Side-chain swaps in a minibinder against ribosomal protein L18

The target is 50S ribosomal protein L18 from Pseudomonadota.

Target sequence: MSIRAKNKTRAAIMAQGKHSVIVRRSNNHFYAQLVSPSGIIIGGLSTKSQQLSTKLKKVGSGNCDAAKLLGSEIADLLKKHKVTDVAFNRSGLLYHGRVAAFVDGMREKGLKI

Starting binder sequence: SEEELEEAFEQFEEALIEALENAGYEGDPAKVKRVARALVERARELSEDYDILKVMQAIHMVVMMVIDEEDDPTLDQIADLVIERSDEIKAMAQ

In silico complex, binder last:
């Protein structure tokens, strides 16, 4: 695919106009990345982020409670950017367990996802 | 345009610095910046064959993953481990 063809594809994606939340999972951790409609990273959090460290002491890091807390914190970050409606990219993960808990945390904060 | 690309690299560097500071490395800002710049240069190298915005997103994600998966890594270890995971970064960027 040429550079010009890649640029046309990127422009079409940007025309959708939504911020994206991208998640990935390892055995012991959960990660979330915020991306603008243009593809620019605007934030990200993981189970080692200082923002989460005190709250995580109570619940641990590799479970559904931690994933839900992460979803809640990502929602707060989205609200600081005045974003209320996001595209969700599961990165191939099934919608259950920690992924579902993350989404629940975001929805409880009022995000449309 | 060349101006938009350089702005994207600057924003990427800032995102990497923020990720490292959020992980507790804010006490060594000069080294945080050097590590972020090294990873920006890695992104420039990969952009010859991969979508640059996807490479940036992949490197940023891998930084968070390395920090969580390793037991109290140094900034130099983070940089080395991210570079070692170039195949994973390329797969994410496809």
């Amino acid at each position: 695919m040429s550079i010009r063809a890649k640029n046309k594809t990127r422009a079409a994606i940007m025309a959708q106009g939504k911020h994206s939340v991208i998640v990935r999972r390892s055995n012991n951790h959960f990660y979330a990345q915020l991306v603008s409609p243009s593809g620019i990273i605007i934030g990200g959090l993981s189970t080692k982020s200082q923002q989460l460290s005190t709250k995580l002491k109570k619940v641990g890091s590799g479970n559904c409670d931690a994933a839900k807390l992460l979803g809640s914190e990502i929602a707060d970050l989205l609200k600081k950017h005045k974003v209320t409606d996001v595209a969700f990219n599961r990165s191939g993960l099934l919608y259950h367990g920690r992924v579902a808990a993350f989404v629940d945390g975001m929805r409880e904060k009022g995000l449309k996802i | 345009s060349e101006e938009e690309l350089e702005e994207a690299f600057e924003q990427f560097e800032e995102a990497l610095i923020e990720a490292l500071e959020n992980a507790g490395y804010e006490g060594d800002p000069a080294k945080v910046k050097r590590v972020a710049r090294a990873l920006v240069e890695r992104a420039r190298e990969l952009s010859e064959d991969y979508d640059i915005l996807k490479v940036m997103q992949a490197i940023h994600m891998v930084v968070m993953m390395v920090i969580d998966e390793e037991d109290d890594p140094t900034l130099d270890q983070i940089a080395d481990l991210v570079i070692e995971r170039s195949d994973e970064i390329k797969a994410m960027a496809q």

All structures and outcomes described here were computed, and none was measured in an experiment.

The first trial made the swap F12->Y in helix 1 of the starting binder, where F12 packed against the target's I41. The predicted binding outlook was negative, so the starting design remained the parent, the best design so far. Y12 still lay against I41. An added hydroxyl may be unwelcome beside a hydrophobic side chain, though the contacts showed no clear cause.

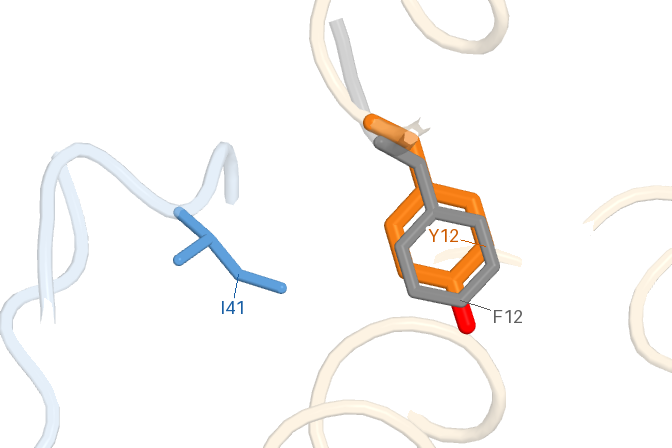
F12->Y beside the target's I41, with the old side chain in gray, the new one in orange and target residues in blue. In every panel, a dashed line is a polar contact in that particular model; a bond that most other predictions lack is treated as absent in the text.

Trial 2 made K54->R in helix 3, where the lysine had no steady contact with the target. With this swap, the binder was predicted to grip better, and it became the parent. R54 packed against the target's R10 despite their like charges, which arginines can manage by stacking their flat guanidinium groups. The binder's tail also engaged: A91 and M92 made backbone hydrogen bonds to the target's K6 and R10, and Q94 met its I3. The gain probably came from this extra hold on the target's N-terminal helix.

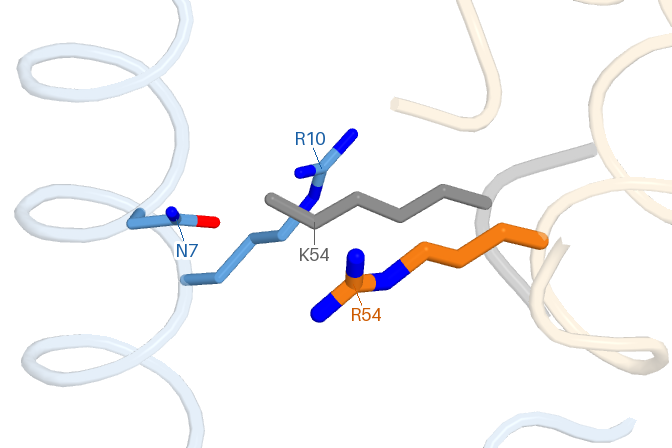
K54->R with the target's N7 and R10.

Trial 3 combined A19->I, at a helix 1 position with no steady contact, and M65->E, where the methionine in helix 3 rested on the target's Y31. Together they lowered the predicted affinity. I19 only grazed the target's G44, while E65 kept Y31 and formed a salt bridge with the target's R24, as did the binder's E88. New salt bridges were thus no guarantee of improvement, and neither swap could be singled out.

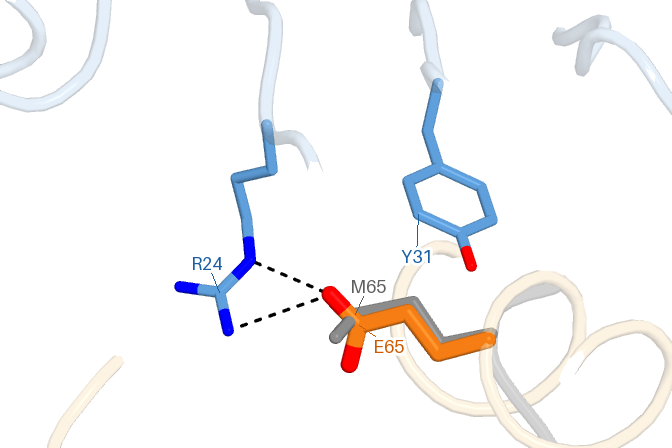
M65->E with the target's R24 and Y31.

Trial 4 made V63->A at a helix 3 position that lacked steady target contact. For this variant, modelled binding was about the same, and the parent stayed. A63 made no steady contact either, so the interface presumably had little to lose.

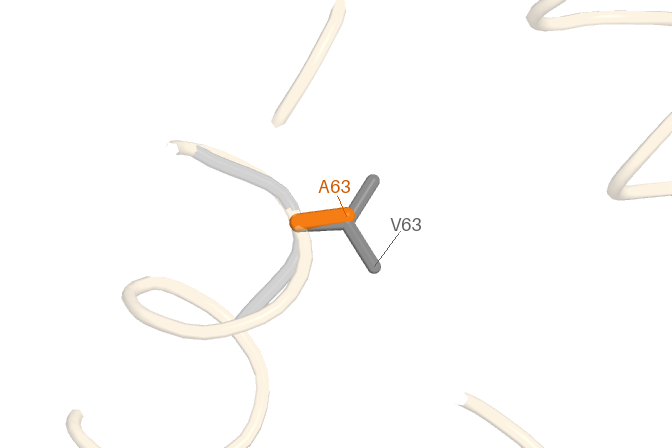
V63->A, with no target residue near enough to draw.

Trial 5 paired N22->Q in helix 1 with M56->T in helix 3. N22 had brushed the target's G44, Q50 and Q51, and M56 its I41. The computed outlook for the pair was unfavorable. Q22 made a backbone-to-backbone hydrogen bond with Q50, T56 still only brushed I41, and the binder's L53 settled on the target's G39. These contacts did not explain the decline.

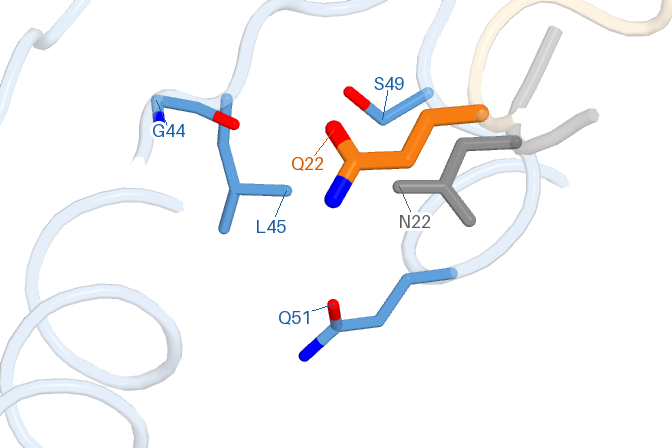
N22->Q with the target's G44, L45, S49 and Q51.

Trial 6 made A93->F in helix 4, where the alanine lightly touched the target's R10. With the phenylalanine, the binder's predicted grip was worse. F93 found no steady partner, the binder's R54 left R10, and its A91 lost the bond to the target's K6. The bulky ring may have unsettled the arrangement gained in trial 2.

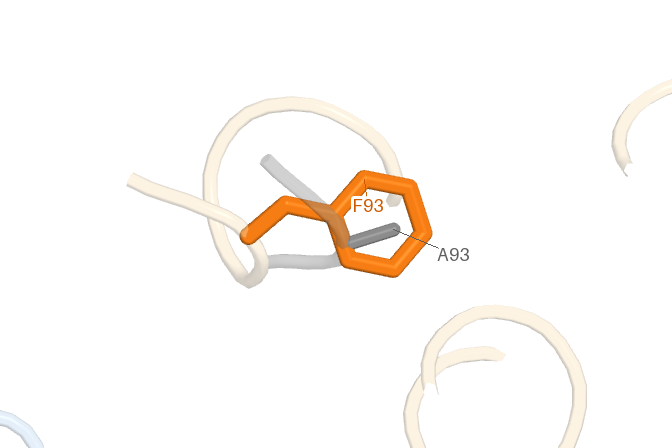
A93->F, with the old binder laid onto the new pose and no target residue near enough to draw.

Trial 7 joined E2->R, at a helix 1 position with no steady contact, to L53->N, where the leucine in helix 3 skimmed the target's S38, G39 and I40 loop. Their effect was to reduce the expected affinity. R2 stayed off the target, while N53 hydrogen-bonded to the backbone of S38 and packed on G39. This trial alone could not divide the loss between them.

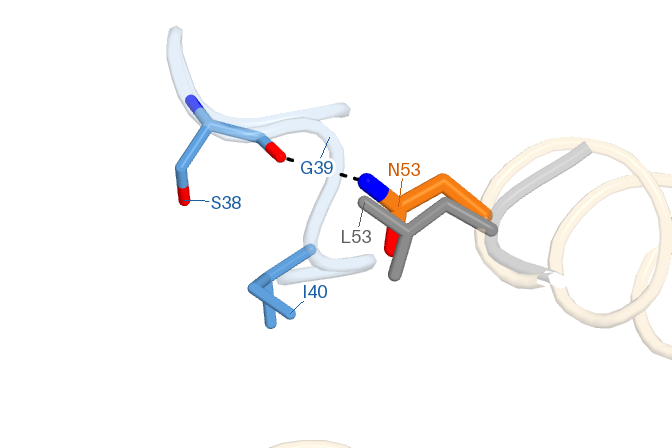
L53->N with the target's S38, G39 and I40.

Trial 8 made A15->E in helix 1 and M92->F in helix 4. A15 had packed on the target's I41, and M92 on its R24, with a backbone hydrogen bond to its R10. This variant was predicted to bind far worse. F92 kept both contacts, and E15 lay against the target's I41 and I42, but the binder's D68, A91 and Q94 lost contacts with the target's K48, K6 and I3, respectively. Pressing a charge against isoleucines is usually costly, though the larger ring at 92 may also have disturbed the tail.

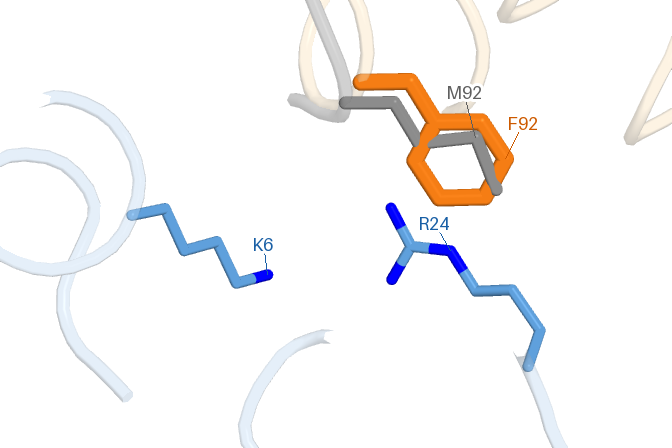
M92->F with the target's K6 and R24.

Trial 9 made L53->N alone, again replacing the leucine that skimmed the target's S38 to I40 loop. The modelled outlook was negative. N53 repeated its contacts with S38 and G39, and the binder's R54 gained a hydrogen bond to the target's N7, while its A91 lost the one to K6. This swap could therefore account for the result of trial 7. The new bonds probably did not repay the loss of a hydrophobic, helix-favoring residue.

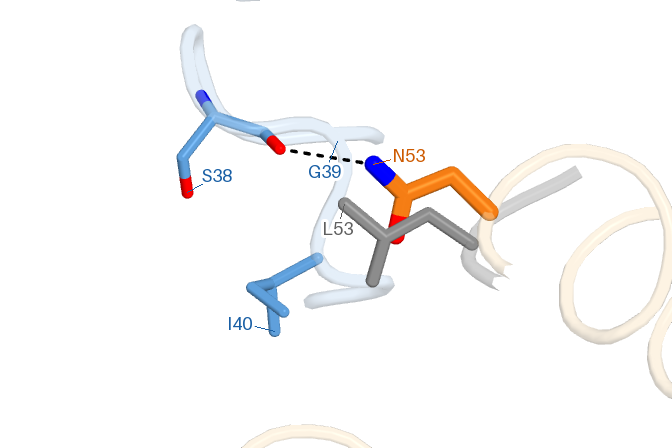
L53->N as a single swap, with the target's S38, G39 and I40.

Trial 10 made G24->K in a binder loop, where the glycine just reached the target's Q50. With lysine there, the predicted grip was far worse. The variant could not be placed reliably on the target, so no new contacts could be read. Glycine allows backbone angles that other residues resist, and this loop may need them.

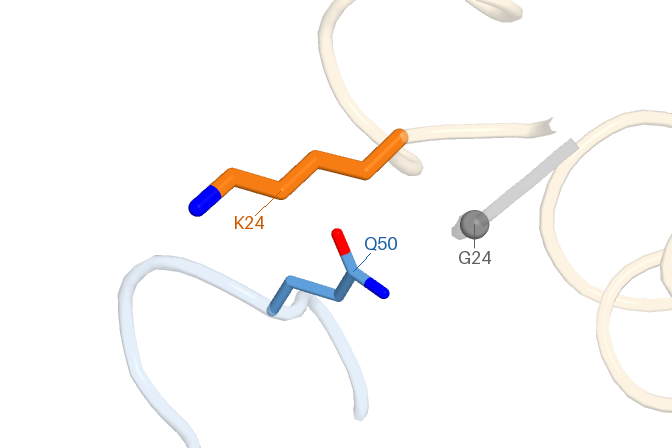
G24->K near the target's Q50, with the variant laid onto the earlier design's pose.

Trial 11 made Q57->F in helix 3. Q57 had packed on the target's V35 and I41, hydrogen-bonded to the backbone of its G39, and made a backbone hydrogen bond with its Q33. The swap sharply lowered the computed affinity, and again no trustworthy binding position emerged. A phenyl ring cannot replace the amide's hydrogen bonding and was probably too bulky for this spot.

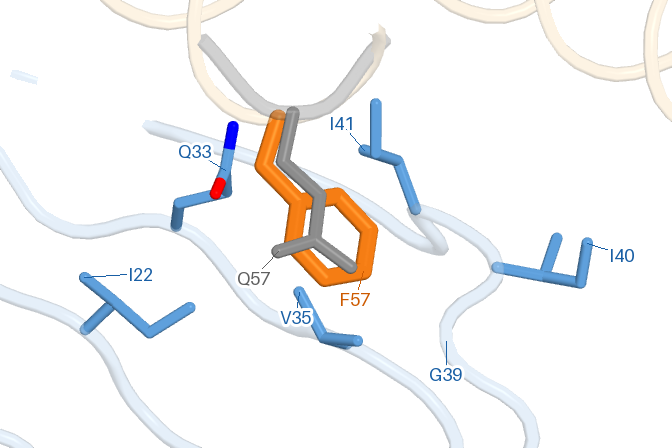
Q57->F among the target's I22, Q33, V35, G39, I40 and I41, with the variant laid onto the earlier design's pose.

Trial 12 combined N22->L with D68->I. N22 lay lightly against the target's G44, Q50 and Q51. D68, in helix 3, packed on the target's H29, Y31 and K48, with a hydrogen bond to S46 and a backbone one to K48. For this variant, the interface was predicted to bind worse. L22 bonded backbone to backbone with Q50, and I68 kept the packing but neither hydrogen bond. The binder's M64 also left the target's L45, and its A91 and M92 lost their backbone bonds. These wider losses may explain the result, though either swap could have caused them.

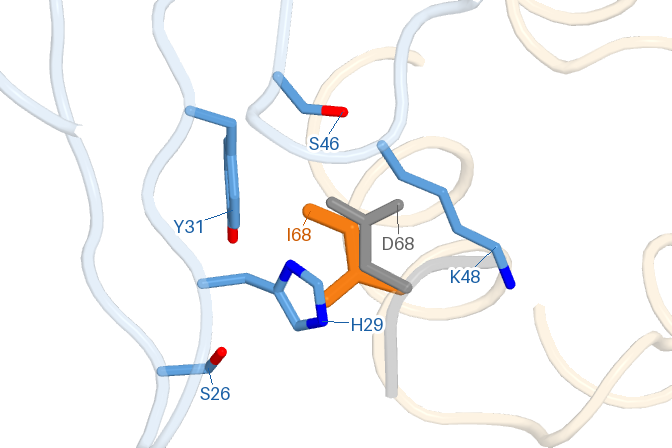
D68->I with the target's S26, H29, Y31, S46 and K48.

Trial 13 combined M56->T, replacing the methionine that brushed the target's I41, with D68->A, replacing the aspartate that contacted its H29, Y31, S46 and K48. The predicted outlook was positive, and this design became the parent. T56 still grazed I41, and A68 kept the packing without the hydrogen bonds. The binder's L53 settled on the target's G39, while its M64 and Q94 lost the target's Y31 and I3. Alanine suits a helix and may fit here without the cost of burying a charge. M56->T had been part of a poorer design in trial 5, which hints at D68->A, but neither was tested alone.

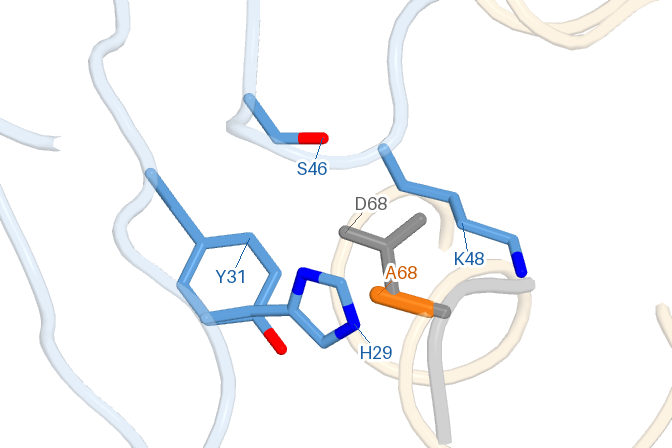
D68->A with the target's H29, Y31, S46 and K48.

Trial 14 made N22->Q and M65->E. In the new parent, N22 bonded backbone to backbone with the target's Q50, and M65 rested on its Y31. With both swaps, the modelled grip was about the same, and neither was kept. Q22 preserved the bond, which needs no particular side chain, and E65 held Y31 while forming a salt bridge with the target's R24. The binder's A68 and E69 gained hydrogen bonds to the target's H29 and S26, while its M61 lost Q33. The added polar contacts may only have repaid the water they displaced.

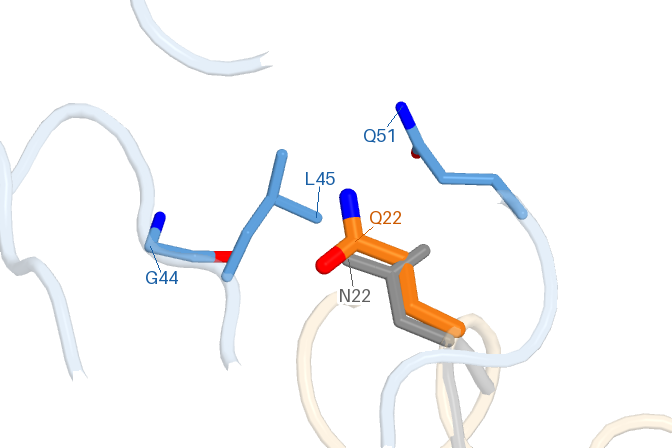
N22->Q with the target's G44, L45 and Q51.

Trial 15 made two swaps in helix 3, Q57->N and M64->E. Besides its hydrogen bonds, Q57 had packed on the target's V35 and I41, while M64 covered its G44 and L45. The pair greatly reduced the predicted affinity. The shorter N57 kept the bonds to the target's Q33 and G39 but lost the packing, and E64 only skimmed the target's Y31, G44, S46 and S49. Both swaps gave up nonpolar contact, the likely cost, though their shares were unknown.

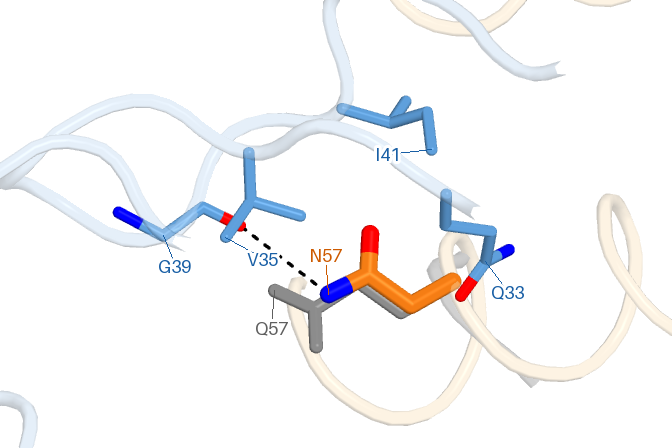
Q57->N with the target's Q33, V35, G39 and I41.

Trial 16 paired E21->T in helix 1 with H60->M in helix 3. E21 had grazed the target's Q50, while H60 hydrogen-bonded to its Q33 and packed on its I41. This variant was expected to bind far worse. T21 made no steady contact, M60 kept I41 but lost the hydrogen bond, and the binder's Q57 slipped off I41. Removing a polar partner of Q33 seems the likelier cause, although the swaps were not separated.

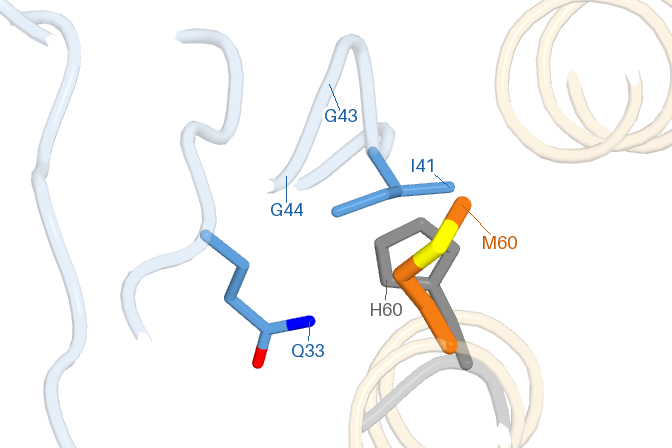
H60->M with the target's Q33, I41, G43 and G44.

Trial 17 made A23->V in helix 1, where the alanine lightly touched the target's Q50. The computed outlook was neutral, and the parent stayed. V23 brushed the target's K48, S49 and Q50, apparently finding room but no firm packing.

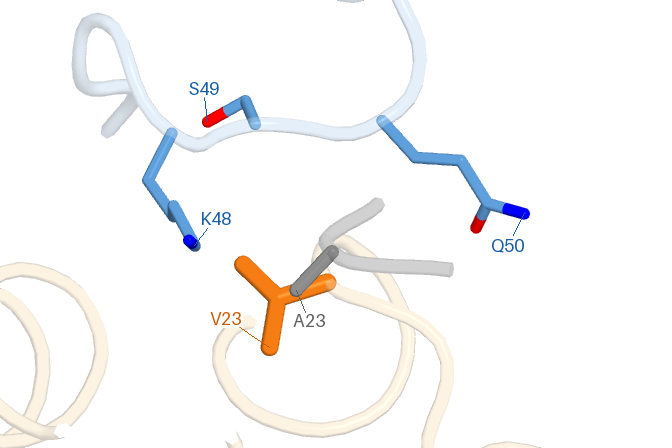
A23->V with the target's K48, S49 and Q50.

The best design overall came from trial 13 and carried K54->R, M56->T and D68->A. It was predicted to bind far better than the starting design, and its interface was modelled with confidence.

Final binder sequence: SEEELEEAFEQFEEALIEALENAGYEGDPAKVKRVARALVERARELSEDYDILRVTQAIHMVVMMVIAEEDDPTLDQIADLVIERSDEIKAMAQ

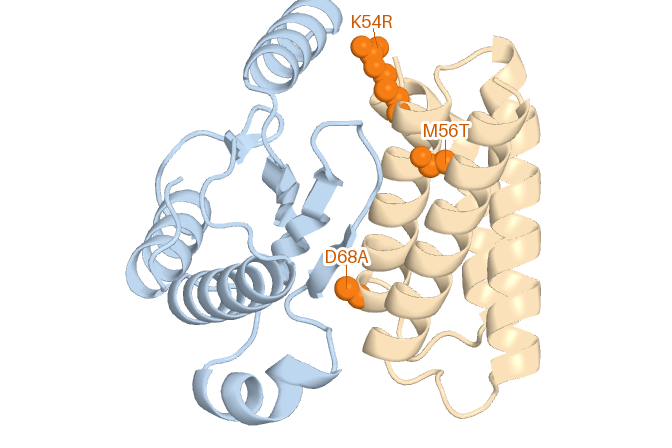
The whole final complex, with the target in pale blue, the binder in pale orange and side chains that differ from the start as orange spheres.

The predictions favor a binder that covers the target's I41 and neighboring strands with nonpolar side chains while satisfying the polar groups among them. On the binder, that means F12 and A15 against I41, leucine at 53 by the target's G39, and methionines at 61 and 64 across the target's R24, Y31, G44 and L45. The binder's Q57 and H60 appear valuable because each supplies both packing and hydrogen bonding around the target's Q33 and I41. At the edges, the predictions favor arginine at binder position 54 and an undisturbed tail against the target's R10, glycine in the loop at 24, and, less certainly, alanine at 68.

They argue against bulky rings at binder positions 57 and 93, tyrosine at 12, asparagine at 53 and, on evidence from paired swaps only, glutamate at 15 or 64. Binder positions 23 and 63 tolerated modest changes in size. An extra hydrogen bond or salt bridge was not by itself a sign of better predicted binding.